Q: The starting design is a 70-residue minibinder against isopentenyl-diphosphate Delta-isomerase from Pseudomonadota.

Target: MNAHPIIIPAIAEDGSLYPVEKLKAHEDGLFHLAISIFVFDGEHLLIQKRAASKYHCGGLWANTCCSHPYWDEPSDSCARRRLNEELGFNVPLSRRRVVEYSADVGGGLHEHEKVTMYVGSADRATLEVKPNPLEVDEVRWVTPADLATEIAEHPERFTPWFRIYAERYPDLHV

Starting design: QQNQEETEETEERLRRAQAMLREVEEEHEHNHHHHHHHDDEFEYFMAKFFALLKIEIAKLKLAKLKKEQQ

Folding the sequences together gives this model.
């Protein structure tokens, strides 16, 4: 049981940030900051299956790691922290595109995010991934061909944002 | 008729994804030739993965559409 609300940065119309409870941001569809991480080994991408206990998109496959900075946390710090917290490893991350998307994510919840994307690389033969069972059920490395087949056959197994990335990257916008 | 329109649209998506992949590979070869590849390698991994993914998605859709015509 989470005794304290998680406070994240939402974005006002003038671009300034204000603190908001994470669940409320998703219930009300408030525009907020997020991070998204992609860890590669050549043509393989590390993907995660979200823990069934998560309040949105539990049990669905997503890219390596997606999260929200705390209210006063820089995005670079959030990316490094959450990668370690969710998957138990650290690799150098390069800050890439900032994108924006919106999606219904089920259960009366909505994502409306300004996402800073990060890319890292690893050697899957030596990388020790330790999924945190409160956050992640399992991980695997996928090729583009395997991922395409799985999305085509079972799109319902993938988070809305991962399907949006697959369809639209690099041409993402709201 | 609708199948034909969907086929033509998917073929165009395939051509665009293949062009995207060629551009990604050409840019990568250029950067390797000059040995300037700091942030370029990370963009290369990301761009290549998604170009290949788009190609595979389009190929699967075309195969399905052709099977439906039989």
């Amino acid at each position: 049981m989470n005794a304290h609300p998680i406070i994240i940065p939402a974005i006002a119309e003038d671009g300034s940030l204000y603190p908001v409870e994470k669940l409320k941001a998703h219930e009300d569809g408030l525009f907020h900051l997020a991070i998204s991480i992609f860890v590669f080994d050549g043509e393989h991408l590390l993907i995660q299956k979200r823990a069934a206990s998560k309040y949105h998109c539990g049990g669905l496959w997503a890219n390596t790691c997606c999260s929200h900075p705390y209210w006063d946390e820089p995005s670079d710090s959030c990316a490094r922290r959450r990668l370690n917290e969710e998957l138990g490893f650290n690799v150098p991350l390069s800050r890439r595109r900032v994108v924006e998307y919106s999606a219904d994510v089920g259960g009366g919840l909505h994502e409306h995010e300004k996402v800073t994307m990060y890319v890292g690389s690893a050697d899957r033969a030596t990388l020790e991934v330790k999924p945190n069972p409160l956050e992640v059920d399992e991980v695997r490395w996928v090729t583009p061909a395997d991922l395409a087949t799985e999305i085509a056959e079972h799109p319902e197994r993938f988070t809305p944002w991962f399907r949006i990335y697959a369809e639209r990257y690099p041409d993402l916008h709201v | 008729q609708q199948n034909q329109e969907e086929t033509e649209e998917t073929e165009e998506r395939l051509r665009r994804a293949q062009a995207m992949l060629r551009e990604v590979e050409e840019e990568h070869e250029h950067n390797h030739h000059h040995h300037h590849h700091h942030d370029d390698e990370f963009e290369y991994f990301m761009a290549k993965f998604f170009a290949l993914l788009k190609i595979e998605i389009a190929k699967l859709k075309l195969a399905k559409l052709k099977k439906e015509q039989q």

How does it sit?

A: Its second helix lies along the target. Binder F42, F45, M46, F49 and F50 cover a patch that includes target strand residues F38, F40 and V119. Farther along, binder L53, I57 and L60 meet the target helix around A148, while M20 reaches from the first helix to target P170. These structures are computed, and each replacement's effect is inferred from how a prediction model scores the interface, not measured.

Q: What does F45L do?

A: It makes the design more likely to bind, by the model, so this becomes the incumbent, the best design so far. Leucine keeps the contact with target F40 and trades S121 for G42, while binder M20 eases off target P170. The smaller side chain may fit better beside that target loop at G42.

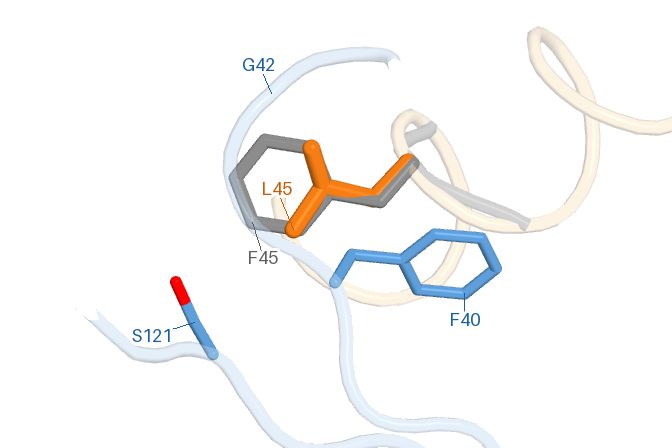
F45L near target F40, G42 and S121, with the old side chain gray, the new one orange and target residues blue. Each close-up shows one of several predicted models, with close polar atoms joined by dashes; only those that persist from model to model count as bonds in the text.

Q: What about L53F with E56D?

A: The score is about level, and the incumbent stays. Phenylalanine reaches target I151 but leaves P144. Aspartate remains against target A145 and adds a hydrogen bond to its backbone, with no net benefit from the pair.

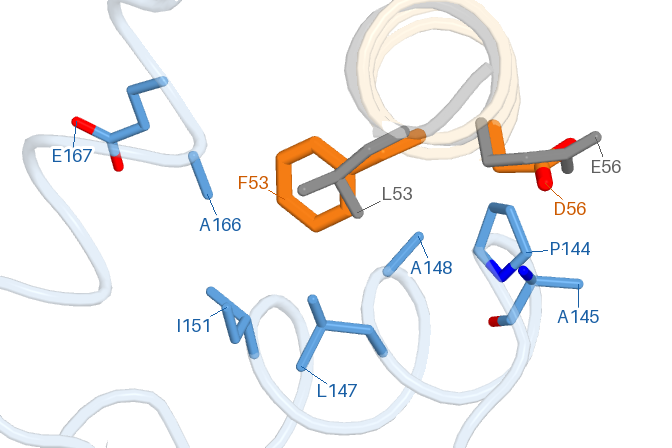
L53F and E56D among target P144, A145, L147, A148 and I151.

Q: And F49M with L53Y?

A: This design is about as likely to bind as the incumbent, by the model, and is not kept. The binder shifts, with methionine holding only target L147 of the ring's former partners and adding A166. Tyrosine moves to target I151 and A152 and hydrogen-bonds to E167, possibly offsetting those losses.

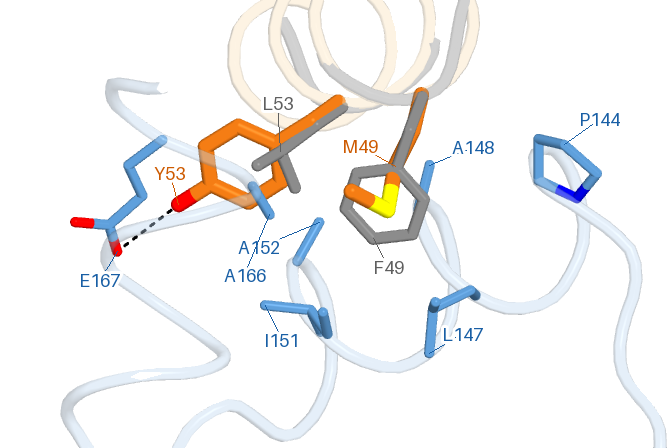
F49M and L53Y near target L147, I151, A166 and E167, with the old binder laid onto the new pose.

Q: How does L52Q fare?

A: It roughly ties by the score, so leucine stays. Glutamine still lies against target P144 but loses target E43, suggesting that this position can accept a polar side chain.

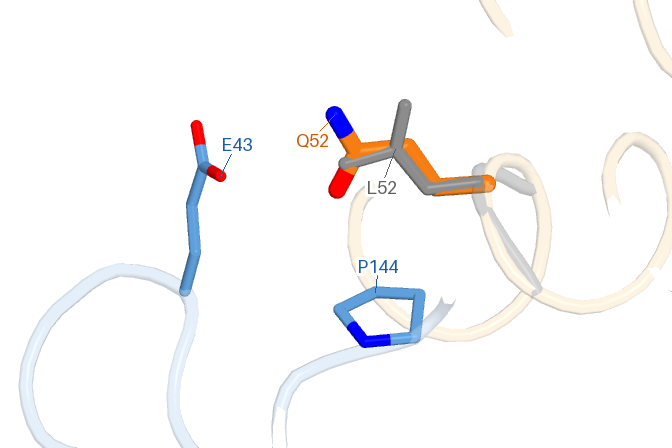
L52Q beside target E43 and P144.

Q: What happens with D39P?

A: The model finds binding about equally likely, and aspartate remains. Proline gives up the hydrogen bond to target S94 and finds no lasting partner, so that bond appears dispensable.

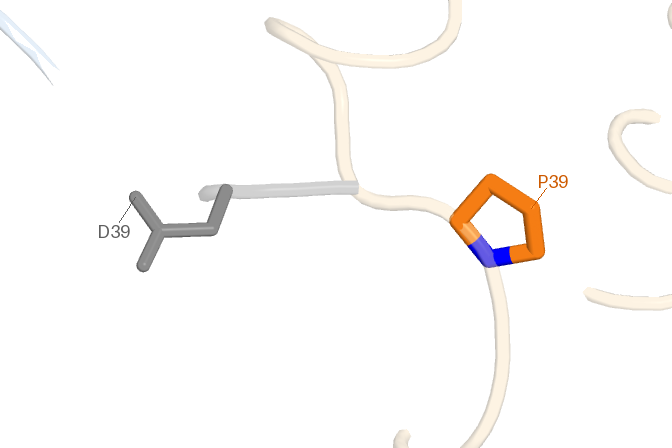
D39P, with the old binder superimposed on the new pose.

Q: And F42Y?

A: It is neither superior nor inferior by the score, and is set aside. Tyrosine covers target S94, V119 and G120 as phenylalanine does, and also reaches S121. The added hydroxyl seems to offer little.

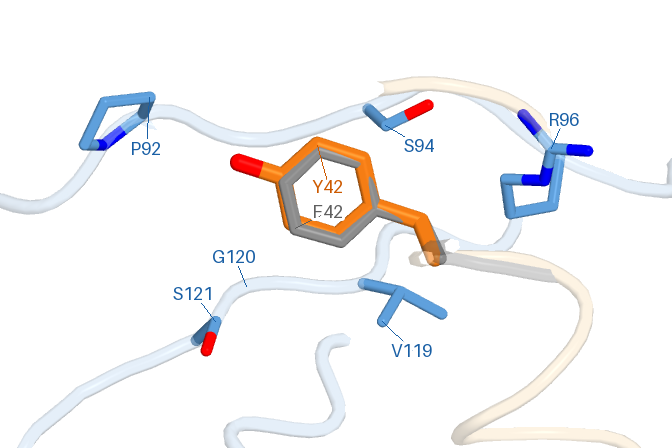
F42Y near target S94, V119, G120 and S121.

Q: What comes of M20W with I57L?

A: The design is superior by the score, and both replacements join L45 in the incumbent. Where methionine only grazes target P170, tryptophan's broad ring rests on both Y169 and P170. Leucine extends isoleucine's contact with target A148 to I151 and A166, and binder L60 gains target A152. Fuller nonpolar packing is a plausible cause, though neither replacement can take the credit alone.

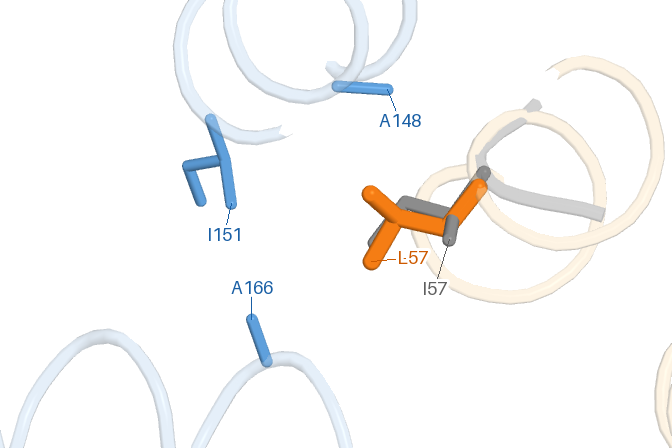
I57L beside target A148, I151 and A166.

Q: How about F42V with M46I?

A: The modelled likelihood of binding hardly moves, so neither is adopted. Valine keeps target S94 and V119 and exchanges G120 and S121 for R96. Isoleucine meets the same target residues as methionine, F38, F40, V119 and Y169, preserving the hydrophobic cover.

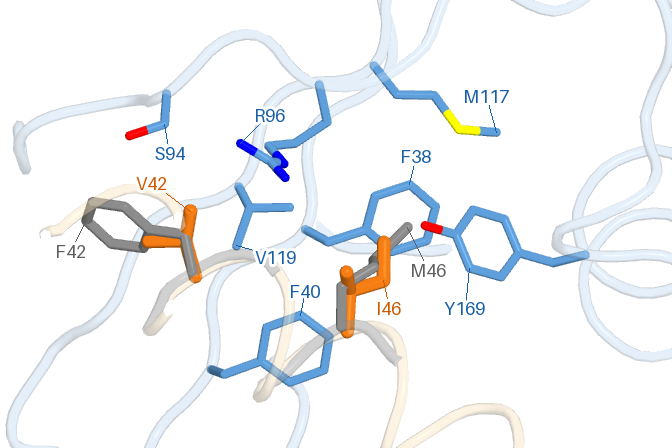
M46I and F42V near target F38, F40, S94, R96, V119 and Y169.

Q: What does H38Y do?

A: It leaves the score much the same and the incumbent in place. Histidine has no consistent target partner, and tyrosine merely brushes target P92, so this position seems peripheral.

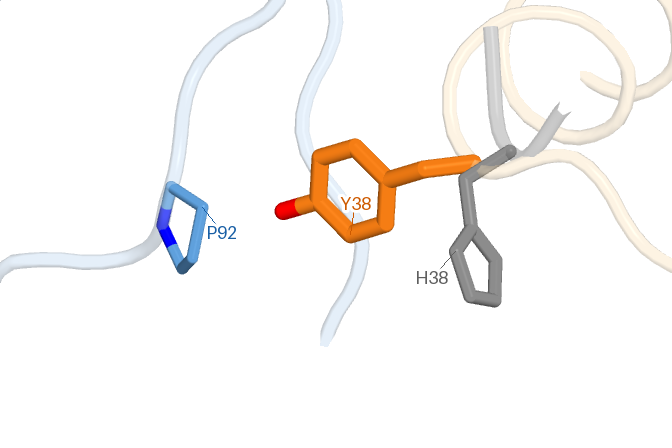
H38Y near target P92.

Q: And Q4E with F42V?

A: By the model, binding is no more or less likely, and the incumbent stands. Binder position 4, in the first helix, makes no stable target contact either way. Valine retains target V119 and G120 but drops S94 and S121. Salt bridges to target R96 and R97 also disappear, at no evident net cost.

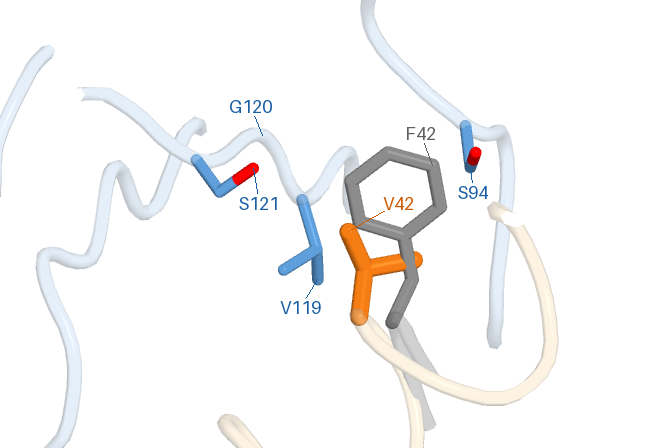
F42V beside target S94, V119, G120 and S121.

Q: What about M46R with L52I?

A: This design is far less likely to bind, by the model, and is discarded. Arginine hydrogen-bonds to target Y169 but loses F38, and binder W20 and F50 lose target Y169 and A166, respectively. Isoleucine keeps leucine's contact with target P144. Placing a charge in a hydrophobic patch is the likelier problem, although the two effects are not separated.

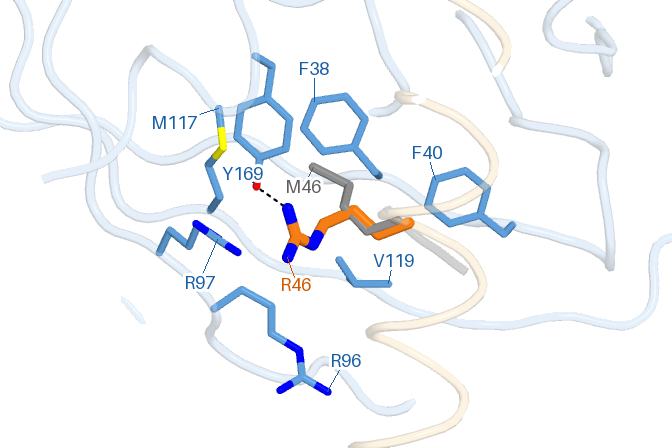
M46R among target F38, F40, V119 and Y169.

Q: How does F49V fare?

A: By the score it is far inferior, so phenylalanine stays. The ring spans target F40, E43, L45, T143, P144 and L147, whereas valine reaches only P144, and the binder shifts. Valine is hydrophobic too, but apparently too short to fill the space between the target's strands and helix.

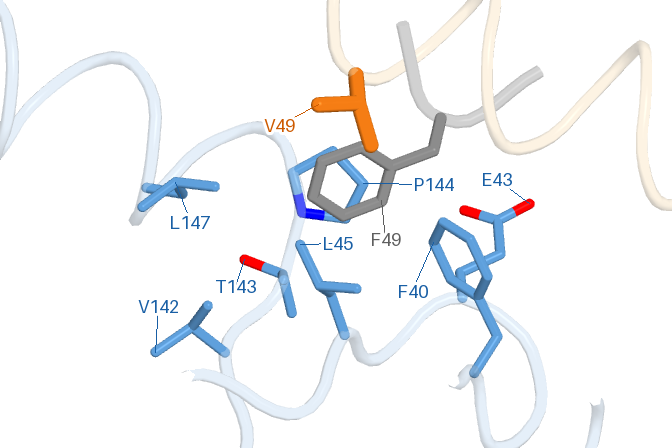
F49V among target F40, E43, L45, T143, P144 and L147.

Q: What happens with R13K and F42V?

A: They score about even with the incumbent and are not carried forward. Lysine forms a salt bridge with target E167, where arginine has no regular partner. Valine again holds just target V119 and G120, and binder D39 loses its bridge to target R96. These changes may cancel, or each may matter little.

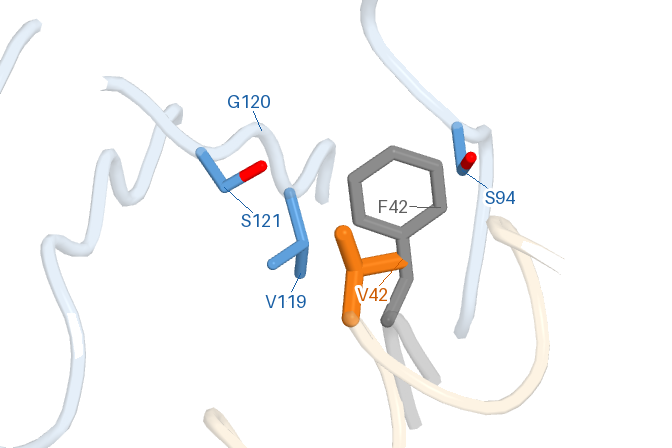
F42V with target S94, V119, G120 and S121.

Q: And M46Y with L57K?

A: The model rates this design less likely to bind, and the incumbent remains. Tyrosine keeps the target's aromatic residues F38, F40 and Y169 but swaps V119 for M117. Lysine gains a salt bridge to target E167 while leaving I151 and A166. Either the bulkier ring or the lost nonpolar packing could be responsible.

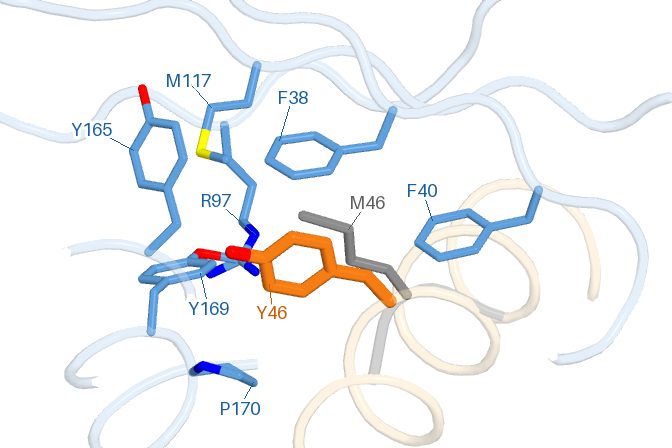
M46Y near target F38, F40, M117 and Y169.

Q: What comes of F49A with E56V?

A: Binding is much less likely, by the model, so neither is kept. Of the ring's many target partners, alanine retains only F40. Valine keeps glutamate's contact with target A145 and adds A148. Given the result of F49V alone, the space left empty at binder position 49 is the probable cause.

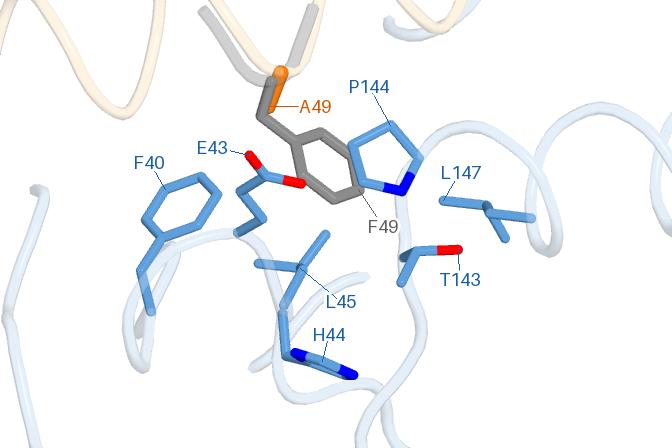
F49A among target F40, E43, L45, P144 and L147.

Q: How about W20F?

A: The two designs are comparable by the score, and tryptophan stays. Phenylalanine holds target P170 but no longer reaches Y169, which suggests that this extra reach is not essential.

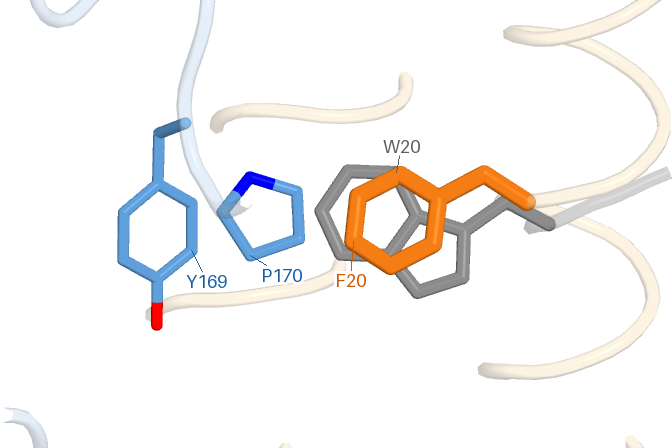
W20F beside target Y169 and P170.

Q: What do L45F and L57I do together?

A: The result is inferior by the score, so both leucines remain. These replacements restore the starting residues: phenylalanine trades target G42 for S121, and isoleucine keeps target A148 but loses I151 and A166. This agrees with the earlier gain from F45L, without isolating the share of position 57.

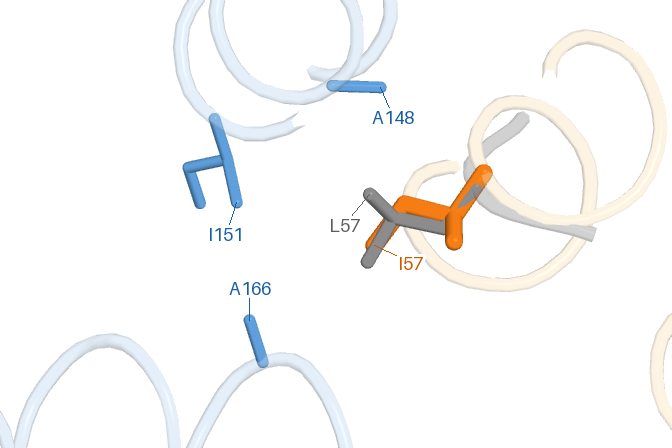
L57I beside target A148, I151 and A166.

Q: And M46I alone?

A: It is about as likely to bind, by the model, and methionine stays. Both side chains lie against target F38, F40, V119 and Y169, so this patch seems to accept either aliphatic shape.

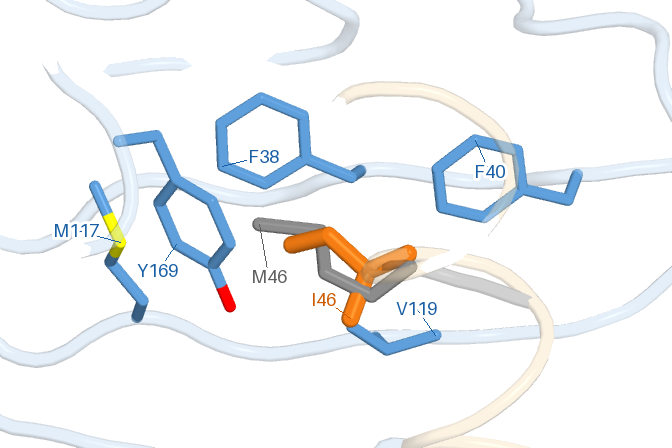
M46I among target F38, F40, V119 and Y169.

Q: Which design is best overall?

A: The one carrying F45L, M20W and I57L. It is superior to the start by the score, and its interface is predicted with confidence.

Final design: QQNQEETEETEERLRRAQAWLREVEEEHEHNHHHHHHHDDEFEYLMAKFFALLKIELAKLKLAKLKKEQQ

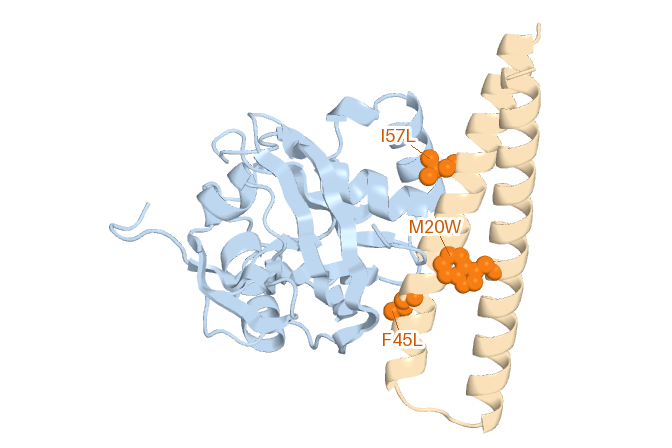
The whole final complex, with the target pale blue, the binder pale orange and the side chains changed by M20W, F45L and I57L as orange spheres.

Q: What does this target want from a binder?

A: The predictions favor a helix with a continuous hydrophobic face whose side chains match the space available. Binder position 49 wants a large nonpolar residue such as phenylalanine; methionine holds level there in a shifted design that also carries L53Y. Position 46 suits methionine or isoleucine against target F38, F40, V119 and Y169, and position 45 prefers leucine to phenylalanine. Leucine at 57, reaching target I151 and A166, is favored together with an aromatic residue at 20 over target P170. Binder F50 and L53 complete the face, though neither is varied alone.

Binder positions 38, 39, 42 and 52 tolerate the replacements tried, and designs with new hydrogen bonds or salt bridges at the replaced positions show no predicted gain. The model argues most clearly against a small side chain at 49. With less certainty, because the evidence comes from paired replacements, it also disfavors arginine or tyrosine at 46 and lysine at 57.